Student: The site on this ModE family transcriptional regulator mixes basic and acidic side chains with hydrophobic ones, spread over helices, strands and loops. How can a nanobody satisfy the charges while covering the oily parts?

The target sequence is: MFRDVVDGDAVGEEASISLRIELGTDTLLGPGKAALLGGIRETGSIAAAGRRMGMSYKRAWYLIDTLNKAFREPLVTASRGGKTGGVTQLTPMGDEILDCYQRMERLTLTAVAVELELLGTLMKPTVA

The starting nanobody is: QVQLVESGGGLVQAGGSLTLSCVASGRTFGTLGMGWFRQAPGKEREFVAAIWLVDDETNYADSVKGRFTISRDDAKNTVYLQMNSLKPEETAVYYCAAILDDLPLDRPSNYDYWGQGTQVTVSS

The predicted pose of the binder on its target:
């Protein structure tokens, strides 16, 4: 997680793609929601995943509730307190959706890498 | 589809105040935040203020902090921008925008829907 560093090719790292996928009933799956799902998979906690993104717990739950209603099965299971606090994890559907999104990101970047590099070289230089 | 309609623009003297409104309609479910941007002639569109709708967390451009306040009325699907102590350089078309993913609020490219804009003119 802390290893999300630039790969060293400044031109390639300056150009990027933001993948936004419109699904079904106007559900948008994009970098923000995907990062939340990834954080939940890595930390086991909605609160921890939200904090990593600067997202309030209330917003994180709202997004989870929205995602759980958008697909055939819930993406995240969470139990609320009574025992020792909640247990949060991605369901098999949640894992599959996140993996699919991440594969789409990789495939897209690979497929258009030359075009992204070209666009980067054509940009007006940034002025401070 | 989300439709955004701004209102409340107009002519105001420097040092004056103005309140902009943005009414959201259509398929508003999934909208996570609302923002205000402005564009002066010959300049790029710049961030002014934004609010997350679930928890009312706000973000302001440094140039407007303390003078502008963003707020909302959830029952009316309306977001407001109260602008106080207006300066002539704040003359611009002001745009309302909606964001459907949890991304930084200060980047226009992160917003999915835009209003038509409302003109604000601040005379000296």
């Amino acid at each position: 997680m802390f290893r999300d560093v630039v790969d060293g090719d400044a031109v390639g790292e300056e150009a990027s793609i933001s993948l936004r996928i419109e699904l079904g009933t106007d559900t948008l799956l994009g970098p923000g929601k995907a990062a939340l799902l990834g954080g939940i998979r890595e930390t086991g906690s909605i609160a921890a995943a939200g904090r990593r993104m600067g997202m309030s717990y209330k917003r994180a739950w709202y997004l989870i509730d929205t995602l759980n209603k958008a697909f055939r099965e819930p993406l995240v299971t969470a139990s609320r307190g009574g025992k020792t606090g909640g247990v949060t994890q991605l369901t098999p559907m949640g894992d599959e959706i996140l993996d699919c999104y991440q594969r789409m990101e990789r495939l897209t970047l690979t497929a258009v890498a030359v075009e992204l590099e070209l666009l980067g070289t054509l940009m007006k230089p940034t002025v401070a | 589809q989300v439709q955004l309609v701004e209102s409340g623009g107009g002519l105001v003297q420097a040092g004056g105040s103005l309140t902009l409104s943005c009414v959201a309609s259509g398929r508003t479910f999934g909208t996570l935040g609302m923002g205000w941007f402005r564009q002066a002639p010959g300049k790029e569109r710049e961030f002014v203020a934004a609010i997350w709708l679930v928890d009312d967390e706000t973000n302001y451009a440094d140039s407007v902090k303390g003078r502008f306040t963003i707020s909302r009325d959830d029952a009316k699907n309306t977001v407001y921008l109260q602008m106080n102590s207006l300066k002539p350089e704040e003359t611009a078309v002001y745009y309302c925008a909606a964001i459907l993913d949890d991304l930084p609020l200060d980047r226009p490219s992160n917003y999915d829907y835009w209003g038509q804009g409302t003109q604000v003119t601040v005379s000296s």

Tutor: We can follow that one edit at a time, comparing each round with the best so far, the working design. All structures and binding outcomes here are computational estimates, and none has been measured. Numbering runs sequentially along each chain, without an antibody numbering scheme.

Student: What does p.Asn110Gln do in CDR3?

Tutor: It is predicted to bind far worse. Binder Asn110 has a backbone hydrogen bond with target Arg20, whereas the glutamine variant cannot be placed reliably on the target. Glutamine keeps the amide but adds a carbon, so the shorter side chain may help shape this loop.

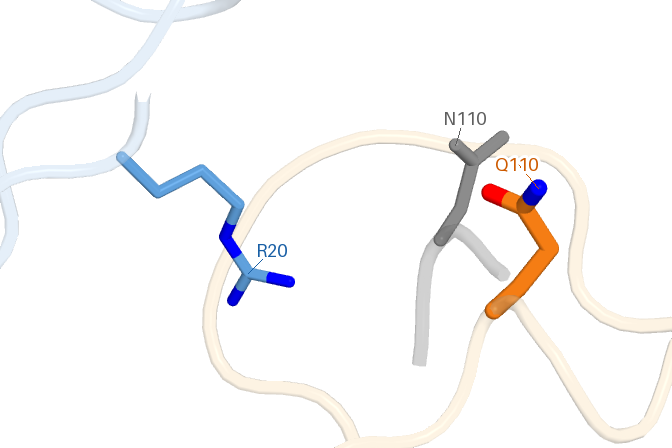
The p.Asn110Gln edit beside target Arg20, with the old side chain gray, the new one orange and target residues blue. Only one of the repeated predictions is pictured each time, with dashes for its possible hydrogen bonds; the discussion ignores those that don't recur across predictions.

Student: And p.Leu32Phe, in CDR1?

Tutor: That is computed to be highly unfavorable. Binder Leu32 nestles against Tyr62 and Leu63 on a target helix, and with phenylalanine no trustworthy complex emerges. Both are hydrophobic, so the likely problem is fitting a larger, rigid ring into that space.

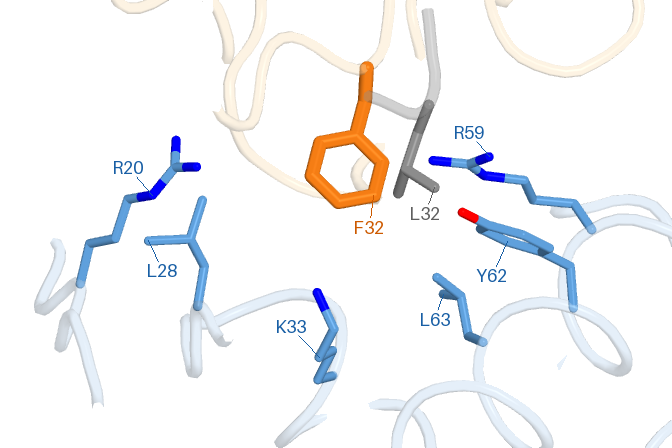
The p.Leu32Phe edit, with target residues including Arg59, Tyr62 and Leu63.

Student: What about p.Gly30Arg in the same loop?

Tutor: The variant is predicted to bind better and becomes the working design. Glycine only grazes target Tyr62, while arginine forms a salt bridge with target Asp26 and rests against Thr66. Binder Phe29 also meets target Glu22, though binder Val54 loses a backbone hydrogen bond to Lys58. A long, positive side chain plausibly suits this acidic patch.

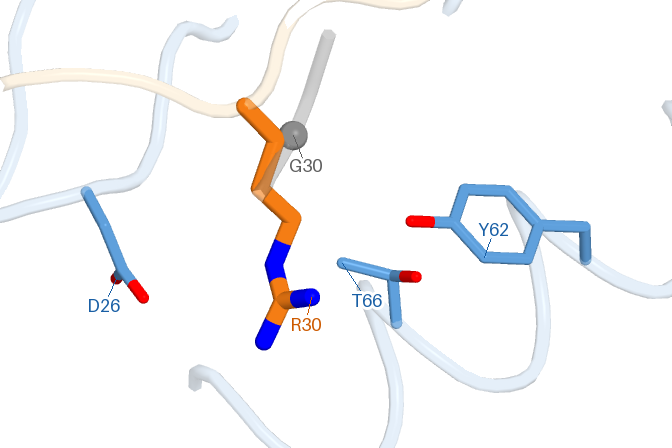
The p.Gly30Arg edit, with target Asp26, Tyr62 and Thr66.

Student: Next door, how does p.Thr31Ile fare?

Tutor: It is predicted to be advantageous, and we carry it forward. Neither threonine nor isoleucine makes lasting contact with the target, but other residues shift. Binder Arg30 gains a salt bridge to target Glu22 and lies against Asp26, while Phe29 leaves Glu22. Binder Asp101 also picks up contact with target Leu28. The benefit may be indirect, through how CDR1 is arranged.

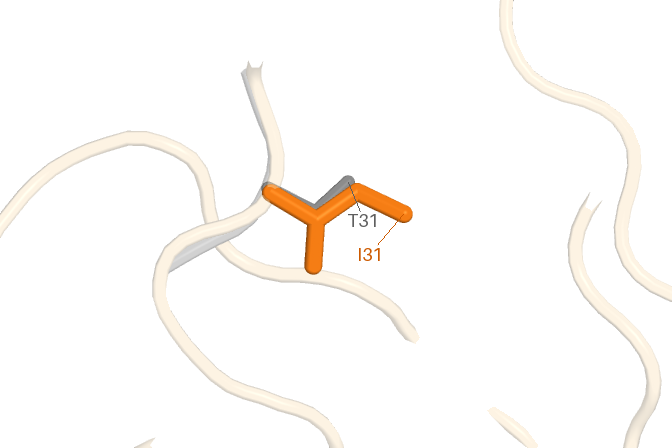
The p.Thr31Ile edit, with no target residue near enough to draw.

Student: Staying in CDR1, what happens with p.Arg27Tyr?

Tutor: This one is predicted to bind worse, so Arg27 stays. The arginine pairs with target Asp26, and the uncharged tyrosine finds no consistent partner. Binder Leu100 gains a backbone hydrogen bond to target Lys33, while Asp101 loses its contact with Leu28. The missing salt bridge is the simplest explanation.

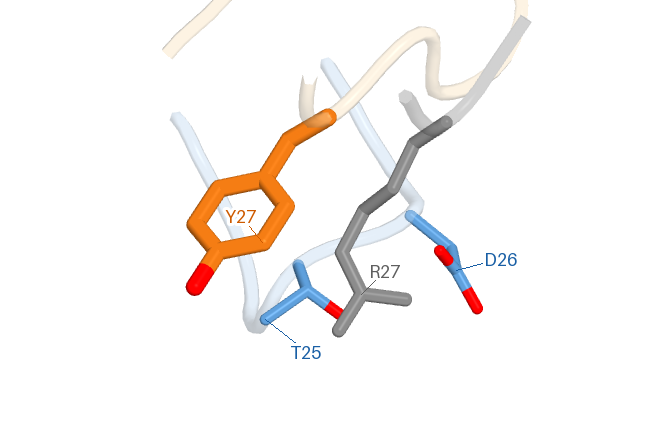
The p.Arg27Tyr edit, with target Thr25 and Asp26.

Student: What of p.Tyr111Ser, in CDR3?

Tutor: It is predicted to be severely damaging. Binder Tyr111 has no regular contact with the target, yet the serine variant yields no reliable binding arrangement. Interface contacts don't explain this. Perhaps the ring supports CDR3 from within, positioning its neighbors Asn110 and Asp112, which both engage target Arg20.

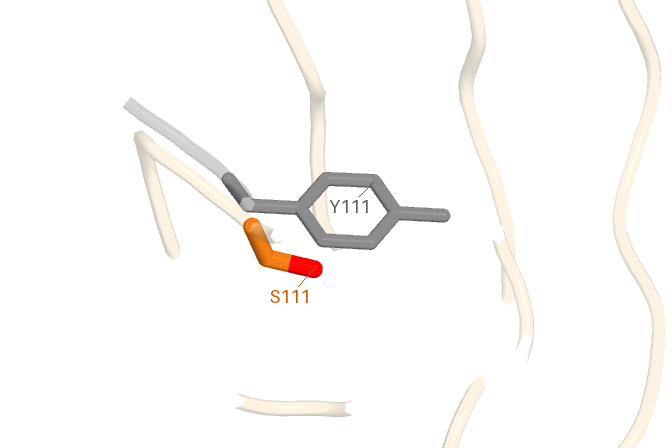
The p.Tyr111Ser edit, with no target residue in drawing range.

Student: How about p.Asp102Pro, also in CDR3?

Tutor: That edit is computed to be favorable and joins the working design. Aspartate touches target Met55 and forms a salt bridge with Arg59. Proline gives up the bridge but fits against Gly32, Lys33, Met55 and Leu63. Binder Leu103 additionally reaches target Gly32, while binder Asp55 lies less closely against Arg59.

Student: Why would that be worth a salt bridge?

Tutor: Methionine, leucine and the carbon chain of lysine offer a largely nonpolar surface, which probably suits proline's ring better than a carboxylate. Proline may also stiffen the loop, and target Arg59 still has binder Asp55 and Glu57 as charge partners.

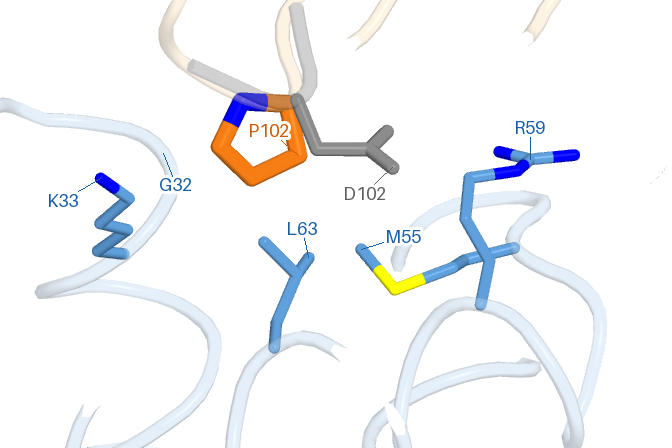
The p.Asp102Pro edit, with target Gly32, Lys33, Met55, Arg59 and Leu63.

Student: What does p.Leu103Tyr do, one position along?

Tutor: The design is predicted to bind much worse. Leucine covers target Pro31 and Gly32. Tyrosine keeps Pro31, leaves Gly32, leans on Arg20 and hydrogen bonds to Ser18. Target Lys33 gains a backbone hydrogen bond with binder Leu100 and a salt bridge with Asp101, but loses contact with Pro102. The bigger ring may disturb the loop's seating, so extra polar contacts need not mean an improvement.

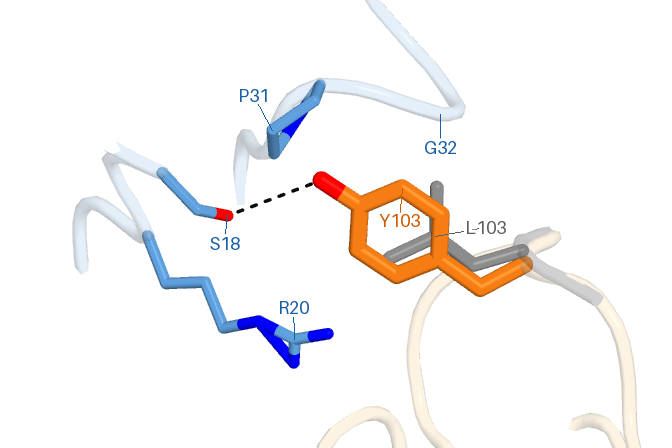
The p.Leu103Tyr edit, with target Ser18, Arg20, Pro31 and Gly32.

Student: And the charge reversal p.Arg107Asp?

Tutor: It is predicted to be tolerated, with essentially no change, and the working design keeps arginine. Neither residue at this CDR3 position engages the target persistently, which may be why the sign of the charge matters so little.

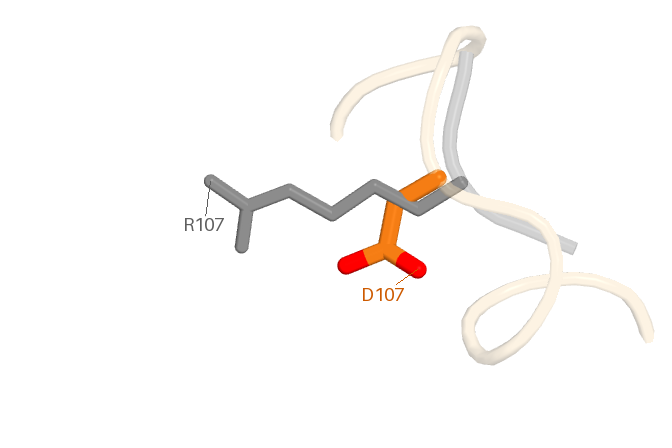
The p.Arg107Asp edit, with no target residue close enough to show.

Student: Returning to position 102, what about p.Pro102Val?

Tutor: Valine is computed to be unfavorable, so proline remains. It preserves contact with target Gly32, Met55 and Leu63 but misses Lys33, and binder Asn110 loses its backbone hydrogen bond with target Arg20. Being nonpolar is apparently only part of the requirement, with proline's shape or backbone restraint contributing too.

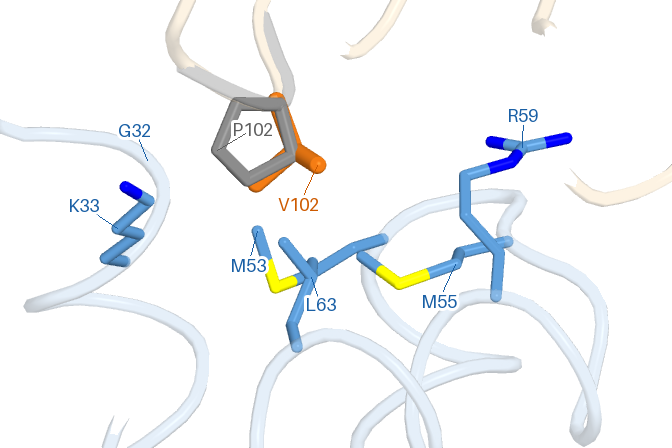
The p.Pro102Val edit, with target residues including Gly32, Lys33, Met55 and Leu63.

Student: What happens with p.Asp101Pro, just before it?

Tutor: That is predicted to be very damaging. Binder Asp101 sits against target Leu28, Gly30 and Gly32, and hydrogen bonds to the backbone of Gly32 and Lys33. With proline, the model finds no dependable docking. Those target residues lie at the start of a helix, where exposed backbone NH groups welcome a carboxylate, and proline's side chain cannot accept their hydrogen bonds.

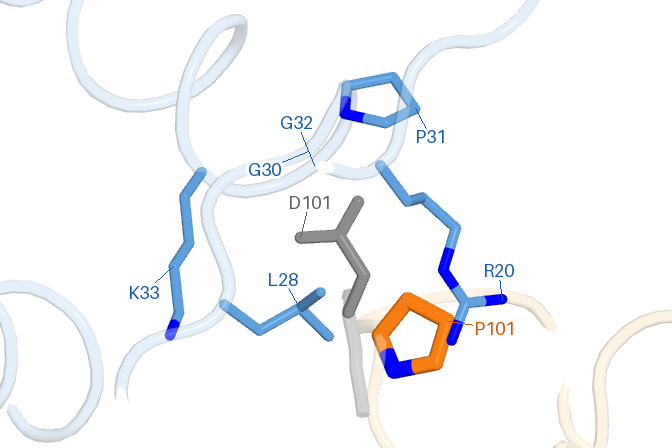
The p.Asp101Pro edit, with target residues including Leu28, Gly30, Gly32 and Lys33.

Student: Back in CDR1, how does p.Phe29Met compare?

Tutor: It is computed to be about neutral and is not adopted. Phenylalanine lies against target Asp26, whereas methionine just brushes Tyr62. The ring's contact with Asp26 therefore seems to contribute little.

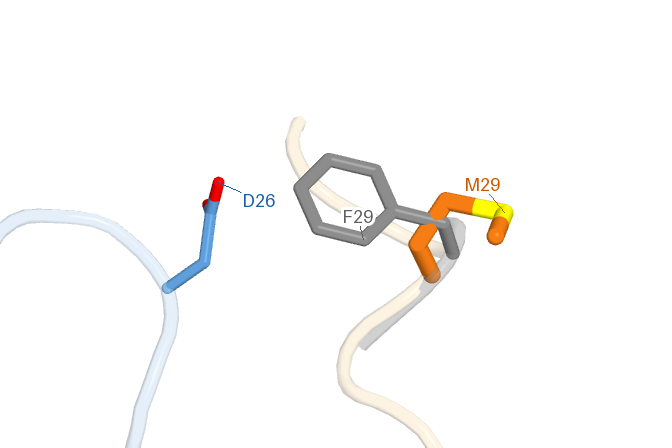
The p.Phe29Met edit, with target Asp26.

Student: In CDR2, what does p.Asp55Tyr do?

Tutor: The variant is predicted to bind far worse. Binder Asp55 hydrogen bonds to target Ser56 and forms a salt bridge with Arg59. Tyrosine instead lies along Lys58, Arg59 and Tyr62, and binder Glu57 takes over the bond to Ser56. Other binder contacts disappear: Arg27 with target Asp26, Leu32 with Tyr62, and Val54 with Lys58. Removing the charge while adding bulk seems to unsettle even CDR1.

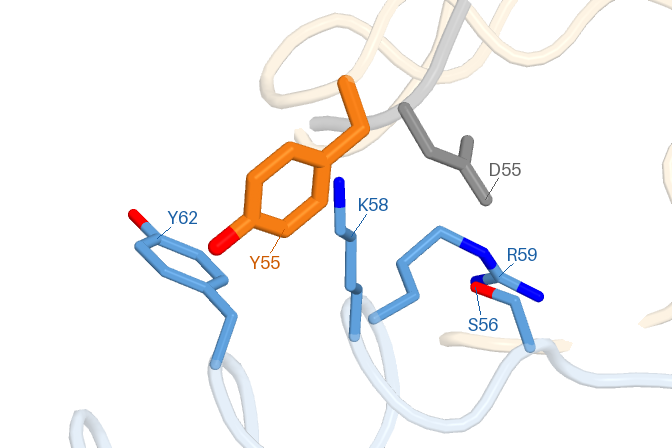
The p.Asp55Tyr edit, with target Ser56, Lys58, Arg59 and Tyr62.

Student: And a small residue there, p.Asp55Ser?

Tutor: It is also predicted to bind worse, though less drastically, and Asp55 stays. Serine touches target Arg59 but makes neither of aspartate's polar links. Again binder Glu57 picks up Ser56, and binder Leu32 loses Tyr62. Since small and large neutral residues both fall short, the carboxylate probably matters, with tyrosine's size an added burden.

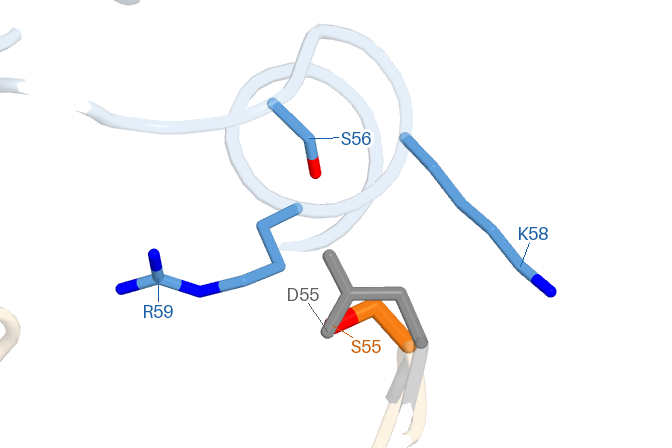
The p.Asp55Ser edit, with target Ser56, Lys58 and Arg59.

Student: What about p.Asp101Ser, in CDR3?

Tutor: It is computed to be strongly unfavorable. Aspartate's hydrogen bonds to the backbone of target Gly32 and Lys33 give way to a complex that cannot be modelled with confidence. Serine can hydrogen bond, but it is shorter and uncharged. Taken with the proline result, this suggests that the helix end needs aspartate's reach and charge.

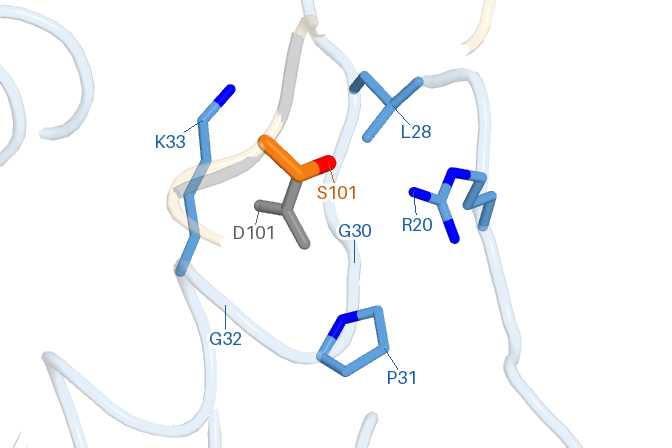
The p.Asp101Ser variant laid onto the earlier design's pose, with target residues including Leu28, Gly30, Gly32 and Lys33.

Student: Which design comes out best overall?

Tutor: The one carrying p.Gly30Arg, p.Thr31Ile and p.Asp102Pro. It is predicted to bind far better than the start, and its interface is modelled with confidence.

Its sequence is: QVQLVESGGGLVQAGGSLTLSCVASGRTFRILGMGWFRQAPGKEREFVAAIWLVDDETNYADSVKGRFTISRDDAKNTVYLQMNSLKPEETAVYYCAAILDPLPLDRPSNYDYWGQGTQVTVSS

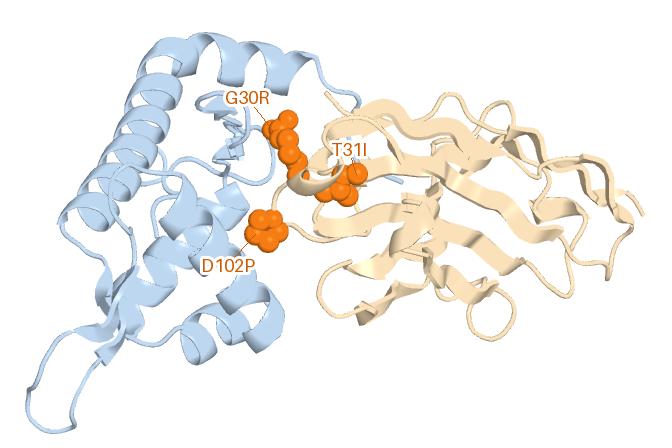
The whole final complex, with the target pale blue, the binder pale orange and side chains that differ from the start as orange spheres.

Student: So what does this target want from a binder?

Tutor: The predictions favor charges matched to each patch. Binder Arg27 and Arg30 face target Asp26, with Arg30 also reaching Glu22. Binder Asp55 serves target Ser56 and Arg59, and Asp101 meets the helix backbone at Gly32 and Lys33. Binder Glu57 and Asp112 pair with target Arg59 and Arg20 respectively, though no round tests them.

For the nonpolar surfaces, the predictions favor modestly sized side chains: binder Leu32 against target Tyr62 and Leu63, Pro102 against Met55 and Leu63, and Leu103 over Pro31. They also favor keeping Ile31, Asn110 and Tyr111, possibly for loop shape, while positions 29 and 107 each accept the substitution tried. They argue against aromatic rings at binder positions 32, 55 and 103, and against giving up the charge at 27, 55 or 101.